# Swapping side chains on a nanobody against a DUF3006 protein

The target is a DUF3006 domain-containing protein from a Nitrososphaerota archaeon.

Target sequence: MLVKIQEIIADKVKVVELDIDNYGSVIPLRELELRLPEDDSVIKVLSSCEYAAIFTESDTNESGKTIILANSVSLDELNEEKKRAIDRMNKK

Starting nanobody, numbered sequentially along the chain: EVQLVESGGGLVQAGGSLGLSCSASGLTFSISIMGWYRQAPGKQREFVARIYNNGVTKYADTVKGRFTISRDNAKNTVYLQMNSLKPEDTAVYYCSSRVPFSGQYWGQGTLVTVSS

A model of the two together, with the target as the first chain:
């Protein structure tokens, strides 16, 4: 999931879920509130970036989602990787 | 095609040191989360170390203070320096990668044997 970081509050983070079109334009999709893991390494990454690629899992017996991994990203690097991912799919 | 190729495995005496490398291709390495996992015979694969693209690291408690993960983005390579090795560190060590828009990728593994 690609996100823009809005705010980190206690054990949660507010984000805007994003898409990137084929022209490199950022498209806001929706606002989300995600749970932070107990592992402070994810918090350190999220505190240092505007855009992140995040990986989540659904909370057991709850409707929420918890972040398990996060990566700081730039839009140029994201566009490069999106092209690689499309190329991998097309080679099937 | 994403390829992760580990190297540096071998036989080492307890108390010794060994350095592992993993070369990555087919992905944008500068936005990858790189990691090392290991699997001993008859056991489940377990987390060893992770390095985020901004240099933040995480280690399993069993290896803290003994192992160091690092990365060289210019060479698309991640390293695991293993010091003060113990027989219980004997395992196949796997490189892993996570990049946006994709799942998790795995290397073939490299065997590390620590003799007592």

Every structure and binding outcome here is a computed prediction, not an assay result.

## Design 1: G26W/I31D

Both swaps fall in the binder's CDR1 loop. The backbone of G26 hydrogen-bonds to target R88, while I31 bonds through its backbone to target N71 and rests against target V73, E77 and E81.

The model says G26W/I31D greatly weakens the interface, so the starting nanobody remains the incumbent, the best design so far. No reliable pose emerges. Aspartate may be repelled by the target's glutamates, and tryptophan may not fit where glycine does.

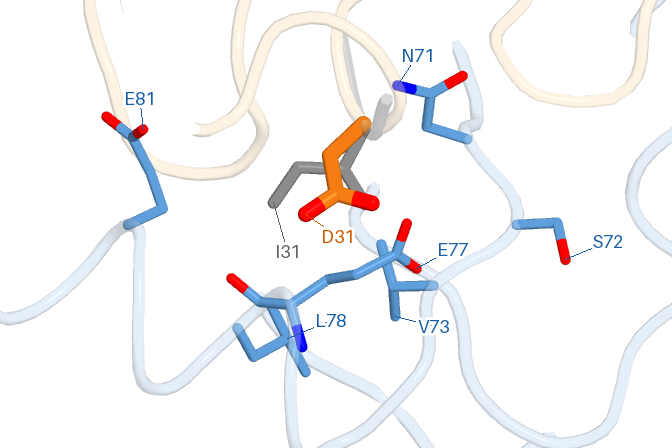
I31D overlaid on the earlier pose, with the old side chain in gray, the new one in orange, and target residues including N71, E77 and E81 in blue. In every panel, a dashed line is a polar contact in that particular model; a bond that most other predictions lack is treated as absent in the text.

## Design 2: S30N/N53S/V56I

In CDR1, S30 hydrogen-bonds to target E77. In CDR2, N53 bonds to target N71 and the backbone of S72, and V56 lies against S41, K44 and V45 on a target helix.

Relative to the incumbent, S30N/N53S/V56I seems to strongly favor complex formation in the model, and all three swaps carry forward. Binder N30 keeps the bond to target E77 and also leans on it. Binder S53 keeps the old bonds and adds one to target N71, which the backbone of binder S32 now reaches too. Binder I56 covers target K44 and V45. A neater polar fit and a larger hydrophobic side chain could each help, but their shares cannot be separated.

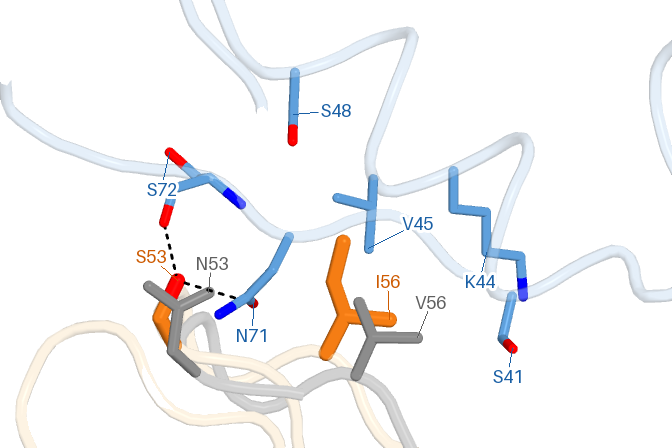
V56I and N53S beside target S41, K44, V45, N71 and S72.

## Design 3: N30H/I56Y/P100M

Each binder loop receives a swap. N30 contacts target E77, I56 meets target K44 and V45, and P100 in CDR3 nestles against target A53 and L78.

N30H/I56Y/P100M probably impairs binding severely, according to the prediction, and is dropped. The model cannot place this binder with confidence. All three side chains grow and proline's rigidity is lost, so crowding or a looser CDR3 could be responsible.

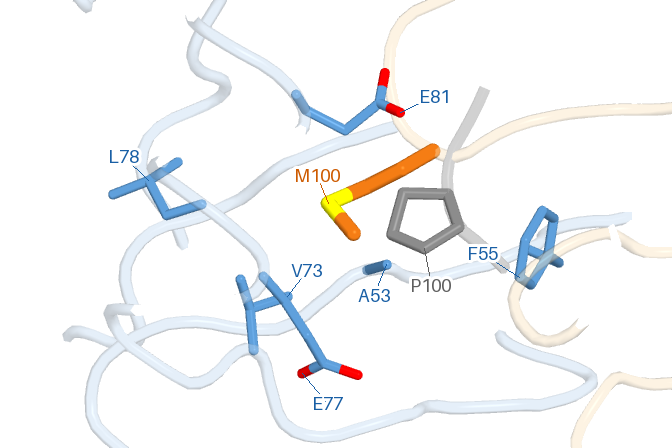
P100M among target A53, F55, V73 and L78.

## Design 4: T28I/I56A

Binder T28, in CDR1, sits against target E77, E80 and E81 and hydrogen-bonds to E81 and R84. Binder I56 covers target K44 and V45.

The model says T28I/I56A weakens the interface sharply, and the incumbent stays. With no trustworthy pose, chemistry is the only guide: isoleucine lacks threonine's hydroxyl, and alanine may be too short to cover the target helix.

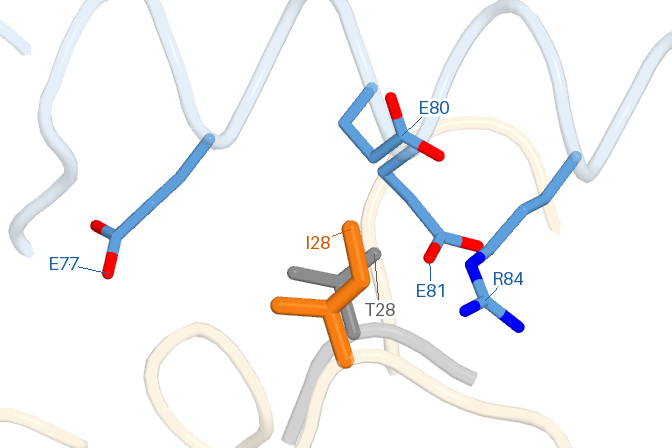
T28I with target E77, E80, E81 and R84.

## Design 5: S32Y/S53T

Both binder serines hydrogen-bond to target N71, and S53 also reaches the backbone of target S72.

Against the incumbent, S32Y/S53T seems to heavily disfavor the modelled complex, and neither swap is kept. No convincing arrangement is found. An added ring or methyl group might crowd the close approach to this target strand.

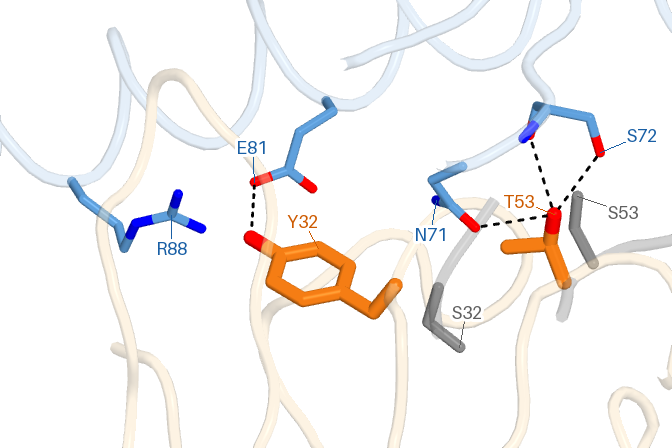
S53T and S32Y with target N71, S72, E81 and R88.

## Design 6: Y52R/R98H/P100K

In CDR2, Y52 hydrogen-bonds to target S41 and touches target V45 and A70. In CDR3, R98 lies along target F55 and L69, and P100 meets target A53 and L78.

Y52R/R98H/P100K probably cuts predicted binding by a wide margin, so the incumbent holds. The pose is too uncertain to read. Placing new positive charges against largely hydrophobic surfaces is a plausible cost.

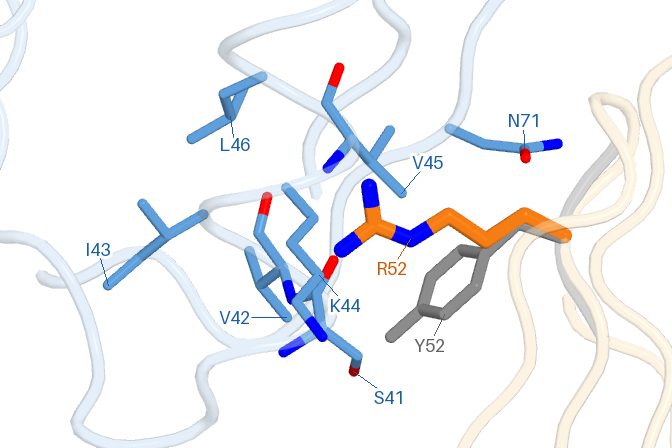
Y52R overlaid on the earlier pose, near target S41, K44, V45 and N71.

## Design 7: F101M

The ring of binder F101, in CDR3, rests on L78, E81 and K82 of a target helix.

The model says F101M weakens the interface, and phenylalanine stays. Methionine retains only the contact with target K82, and binder S32 loses its backbone bond to target N71. A broad, rigid ring likely covers this helix better than a slender, flexible chain.

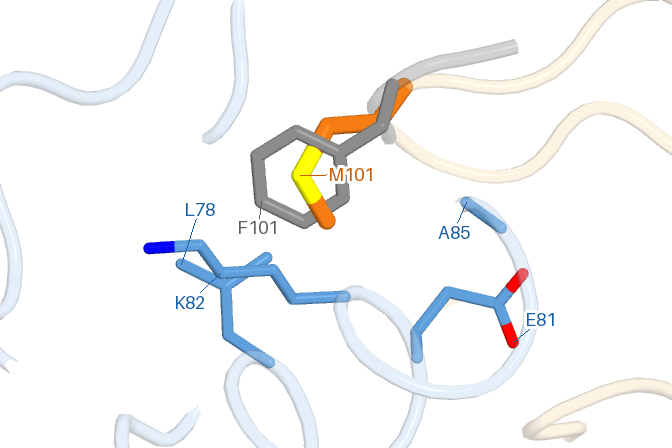
F101M against target L78, E81, K82 and A85.

## Design 8: L27Q/T28S/Y52F

In CDR1, L27 only grazes target E81, R84 and R88, whereas T28 hydrogen-bonds to target E81 and R84. Binder Y52 bonds to target S41 and contacts V45 and A70.

Compared with the incumbent, L27Q/T28S/Y52F is predicted to strongly disfavor complex formation and is set aside. There is no dependable pose to explain why. Losing threonine's methyl or tyrosine's hydroxyl could matter, as could any role the leucine has in shaping CDR1.

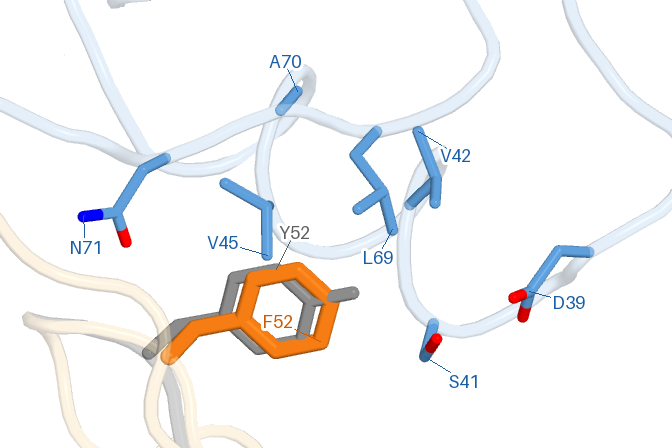
Y52F near target S41, V45, L69 and A70.

## Design 9: S32N

Binder S32, in CDR1, contacts target N71 through a backbone hydrogen bond.

S32N probably impairs binding, the model suggests, so serine remains. Asparagine only brushes target N71. Because the missing bond belongs to the backbone, the side chain may act indirectly by shifting the loop.

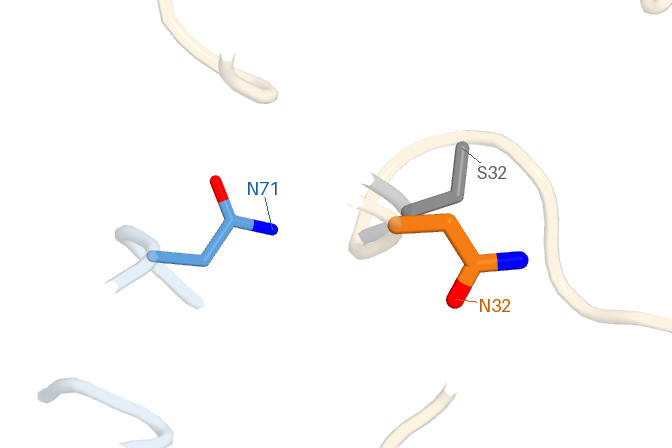
S32N next to target N71.

## Design 10: T28I/S102G

Binder T28 hydrogen-bonds to target E81 and R84, and S102 in CDR3 bonds to target R88 on the same helix.

The model says T28I/S102G weakens the interface greatly, and the pair is discarded. Binder I28 still lies on the helix and keeps its backbone bond to target E81, but the side-chain bonds disappear. Binder G102 makes no lasting contact, V99 leaves target E81, and S32 loses its bond to target N71. This charged surface seems to need polar partners, though neither swap is tested alone.

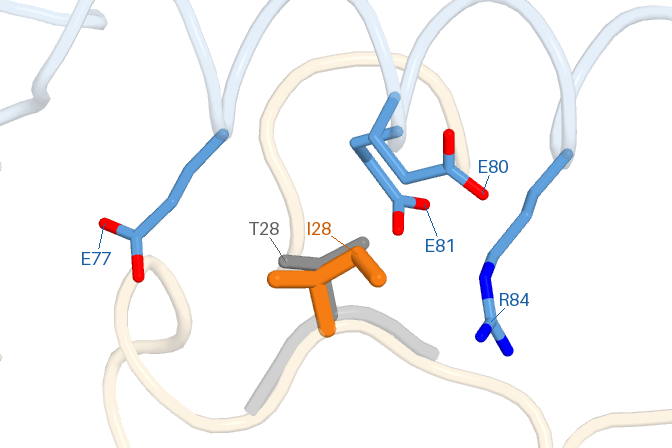
T28I facing target E77, E80, E81 and R84.

## Design 11: I33T

Binder I33, in CDR1, leans on L69 and N71 of a target strand.

Relative to the incumbent, I33T seems to disfavor the computed complex and is not kept. Threonine hydrogen-bonds to target N71 but gives up L69. Binder I56 gains contact with target S41, while binder N30 stops leaning on target E77 and binder S32 loses its bond to target N71. The new hydrogen bond apparently does not repay the lost hydrophobic bulk.

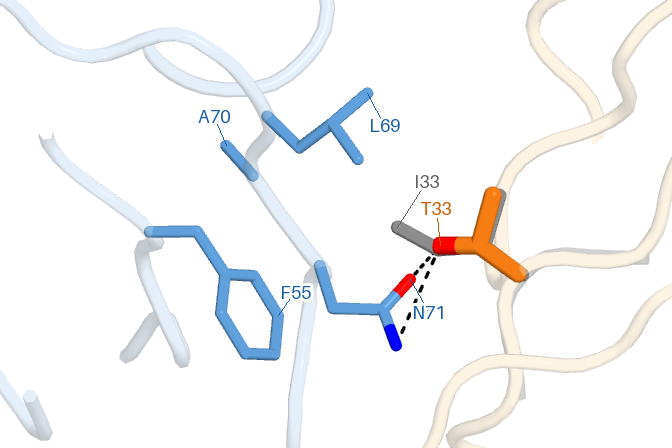
I33T with target F55, L69, A70 and N71.

## Design 12: S32V

Valine, branched and nonpolar, replaces binder S32, whose backbone bonds to target N71.

S32V probably makes no real difference to predicted binding, and the incumbent stays. Like asparagine in design 9, valine merely skims target N71. Losing the backbone bond therefore cannot by itself explain that earlier result, and the contacts do not show why the two differ.

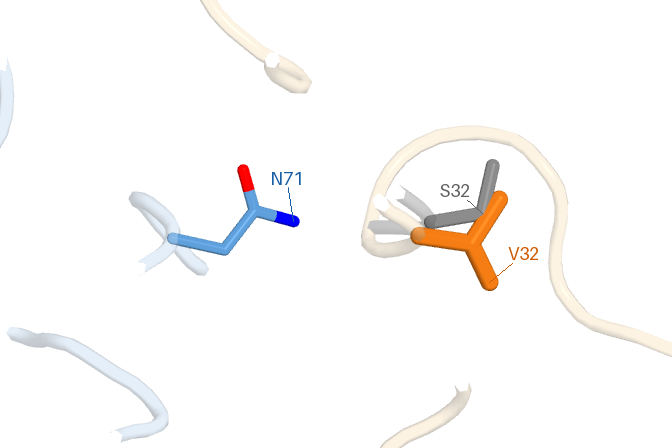
S32V beside target N71.

## Design 13: I33L/Y52H

Binder I33 touches target L69 and N71. Binder Y52 sits against target S41, V45 and A70, with a hydrogen bond to S41.

The model says I33L/Y52H strengthens the interface, making this the new incumbent. Binder L33 rests on target N71, and binder H52 keeps target V45 while bonding to the backbone of A70. Target S41 finds new partners, bonding to binder R50 and touching binder I56. In CDR3, F101 gains target L2 as P100 loses target A53. The smaller ring may let neighboring side chains settle closer, but the credit belongs to the pair.

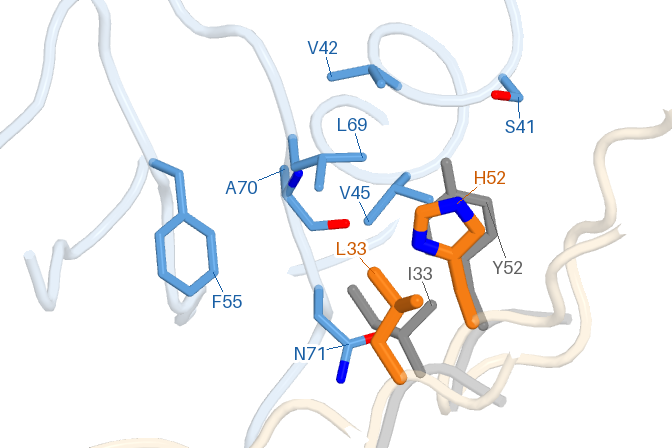
Y52H and I33L among target S41, V45, L69, A70 and N71.

## Design 14: T28S/I56N

Binder T28 still contacts target E77, E80, E81 and R84, and binder I56 now spans target S41, K44 and V45.

T28S/I56N probably impairs binding badly in the model, and neither swap survives. No credible pose results. Both swaps remove nonpolar surface, which may matter even though serine preserves a hydroxyl.

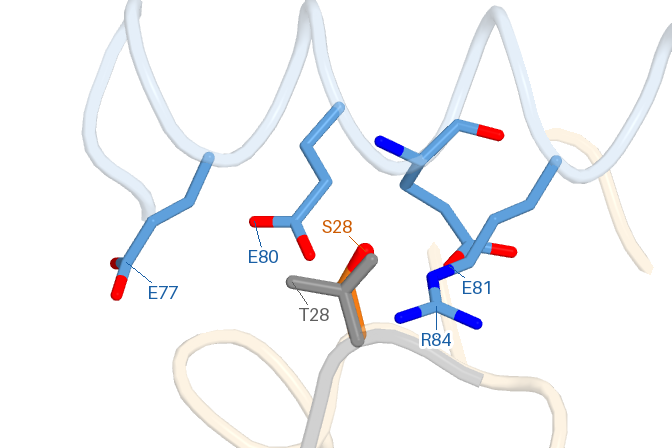
T28S overlaid on the earlier pose, with target E77, E80, E81 and R84.

## Design 15: R98I

Binder R98, in CDR3, lies against target F55 and L69.

Relative to the incumbent, R98I seems to favor complex formation in the prediction, and it carries forward. Isoleucine touches target F55 and adds no new partner, so the contacts alone do not explain the gain. A likely reason is that an uncharged side chain costs less to pull out of water and place on a hydrophobic patch.

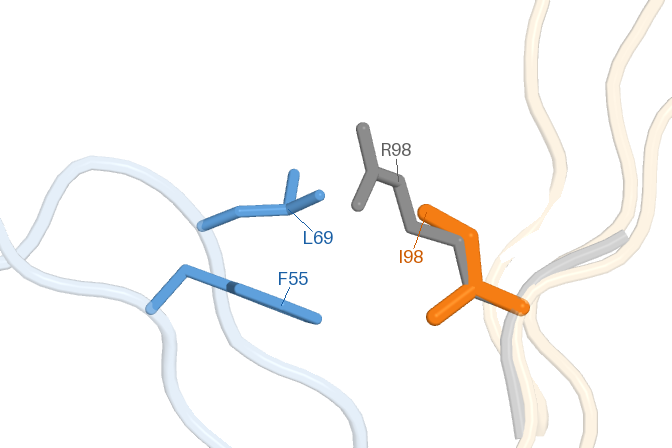
R98I beside target F55 and L69.

## Design 16: H52S/S53R/I98L

Binder H52 touches target V45 and bonds to the backbone of A70. Binder S53 bonds to target N71 and S72, and binder I98 meets target F55.

The model says H52S/S53R/I98L weakens the interface severely, leaving the incumbent in place. Binder S52 hardly reaches the target, while L98 still meets target F55. Binder R53 forms a salt bridge with target E77 but keeps only its backbone bond to N71 from serine's network. Binder N54 gains a bond to target S72, yet binder R50 loses its links to target D39 and S41, and binder N30 no longer leans on target E77. The disrupted CDR2 network likely outweighs the new salt bridge.

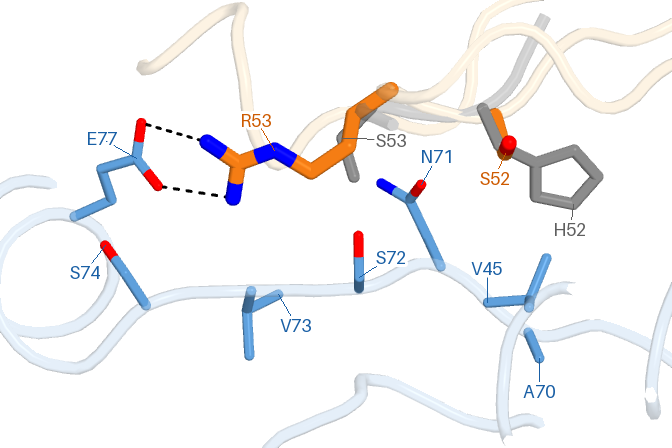
S53R and H52S with target V45, A70, N71, S72 and E77.

## The final design: S30N/I33L/Y52H/N53S/V56I/R98I

Design 15 is the best overall, with a confidently modelled interface and far better predicted binding than the starting nanobody.

Final sequence: EVQLVESGGGLVQAGGSLGLSCSASGLTFNISLMGWYRQAPGKQREFVARIHSNGITKYADTVKGRFTISRDNAKNTVYLQMNSLKPEDTAVYYCSSIVPFSGQYWGQGTLVTVSS

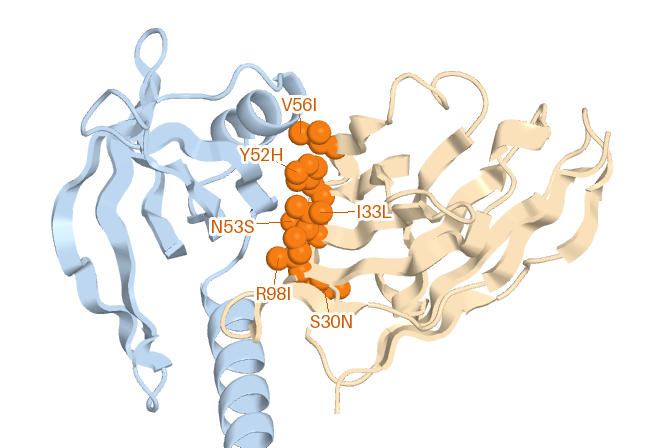
The whole final complex, with the target in pale blue, the binder in pale orange, and side chains that differ from the start as orange spheres.

## What this target wants from a binder

Along the target's charged helix from E77 to R88, the predictions favor small polar partners at binder T28, N30 and S102, alongside hydrophobic cover from I31, V99, P100 and F101. The ring at binder position 101 has direct support from a single swap. Every design that replaces binder T28 fares far worse, though always with other swaps present.

Around target A70 to S72, the favored design offers compact hydrogen-bonding side chains, binder H52 and S53. Binder R50 and K58 complement target D39.

At the nonpolar patches, the predictions favor branched hydrophobic residues: binder L33 by target L69, binder I56 by target V45, and binder I98 on target F55.

They argue against polar or charged side chains at those patches and, less certainly, against an acid at binder position 31, extra bulk at 53 or the loss of proline at 100. A new hydrogen bond or salt bridge is not enough to improve predicted binding when the surrounding fit suffers.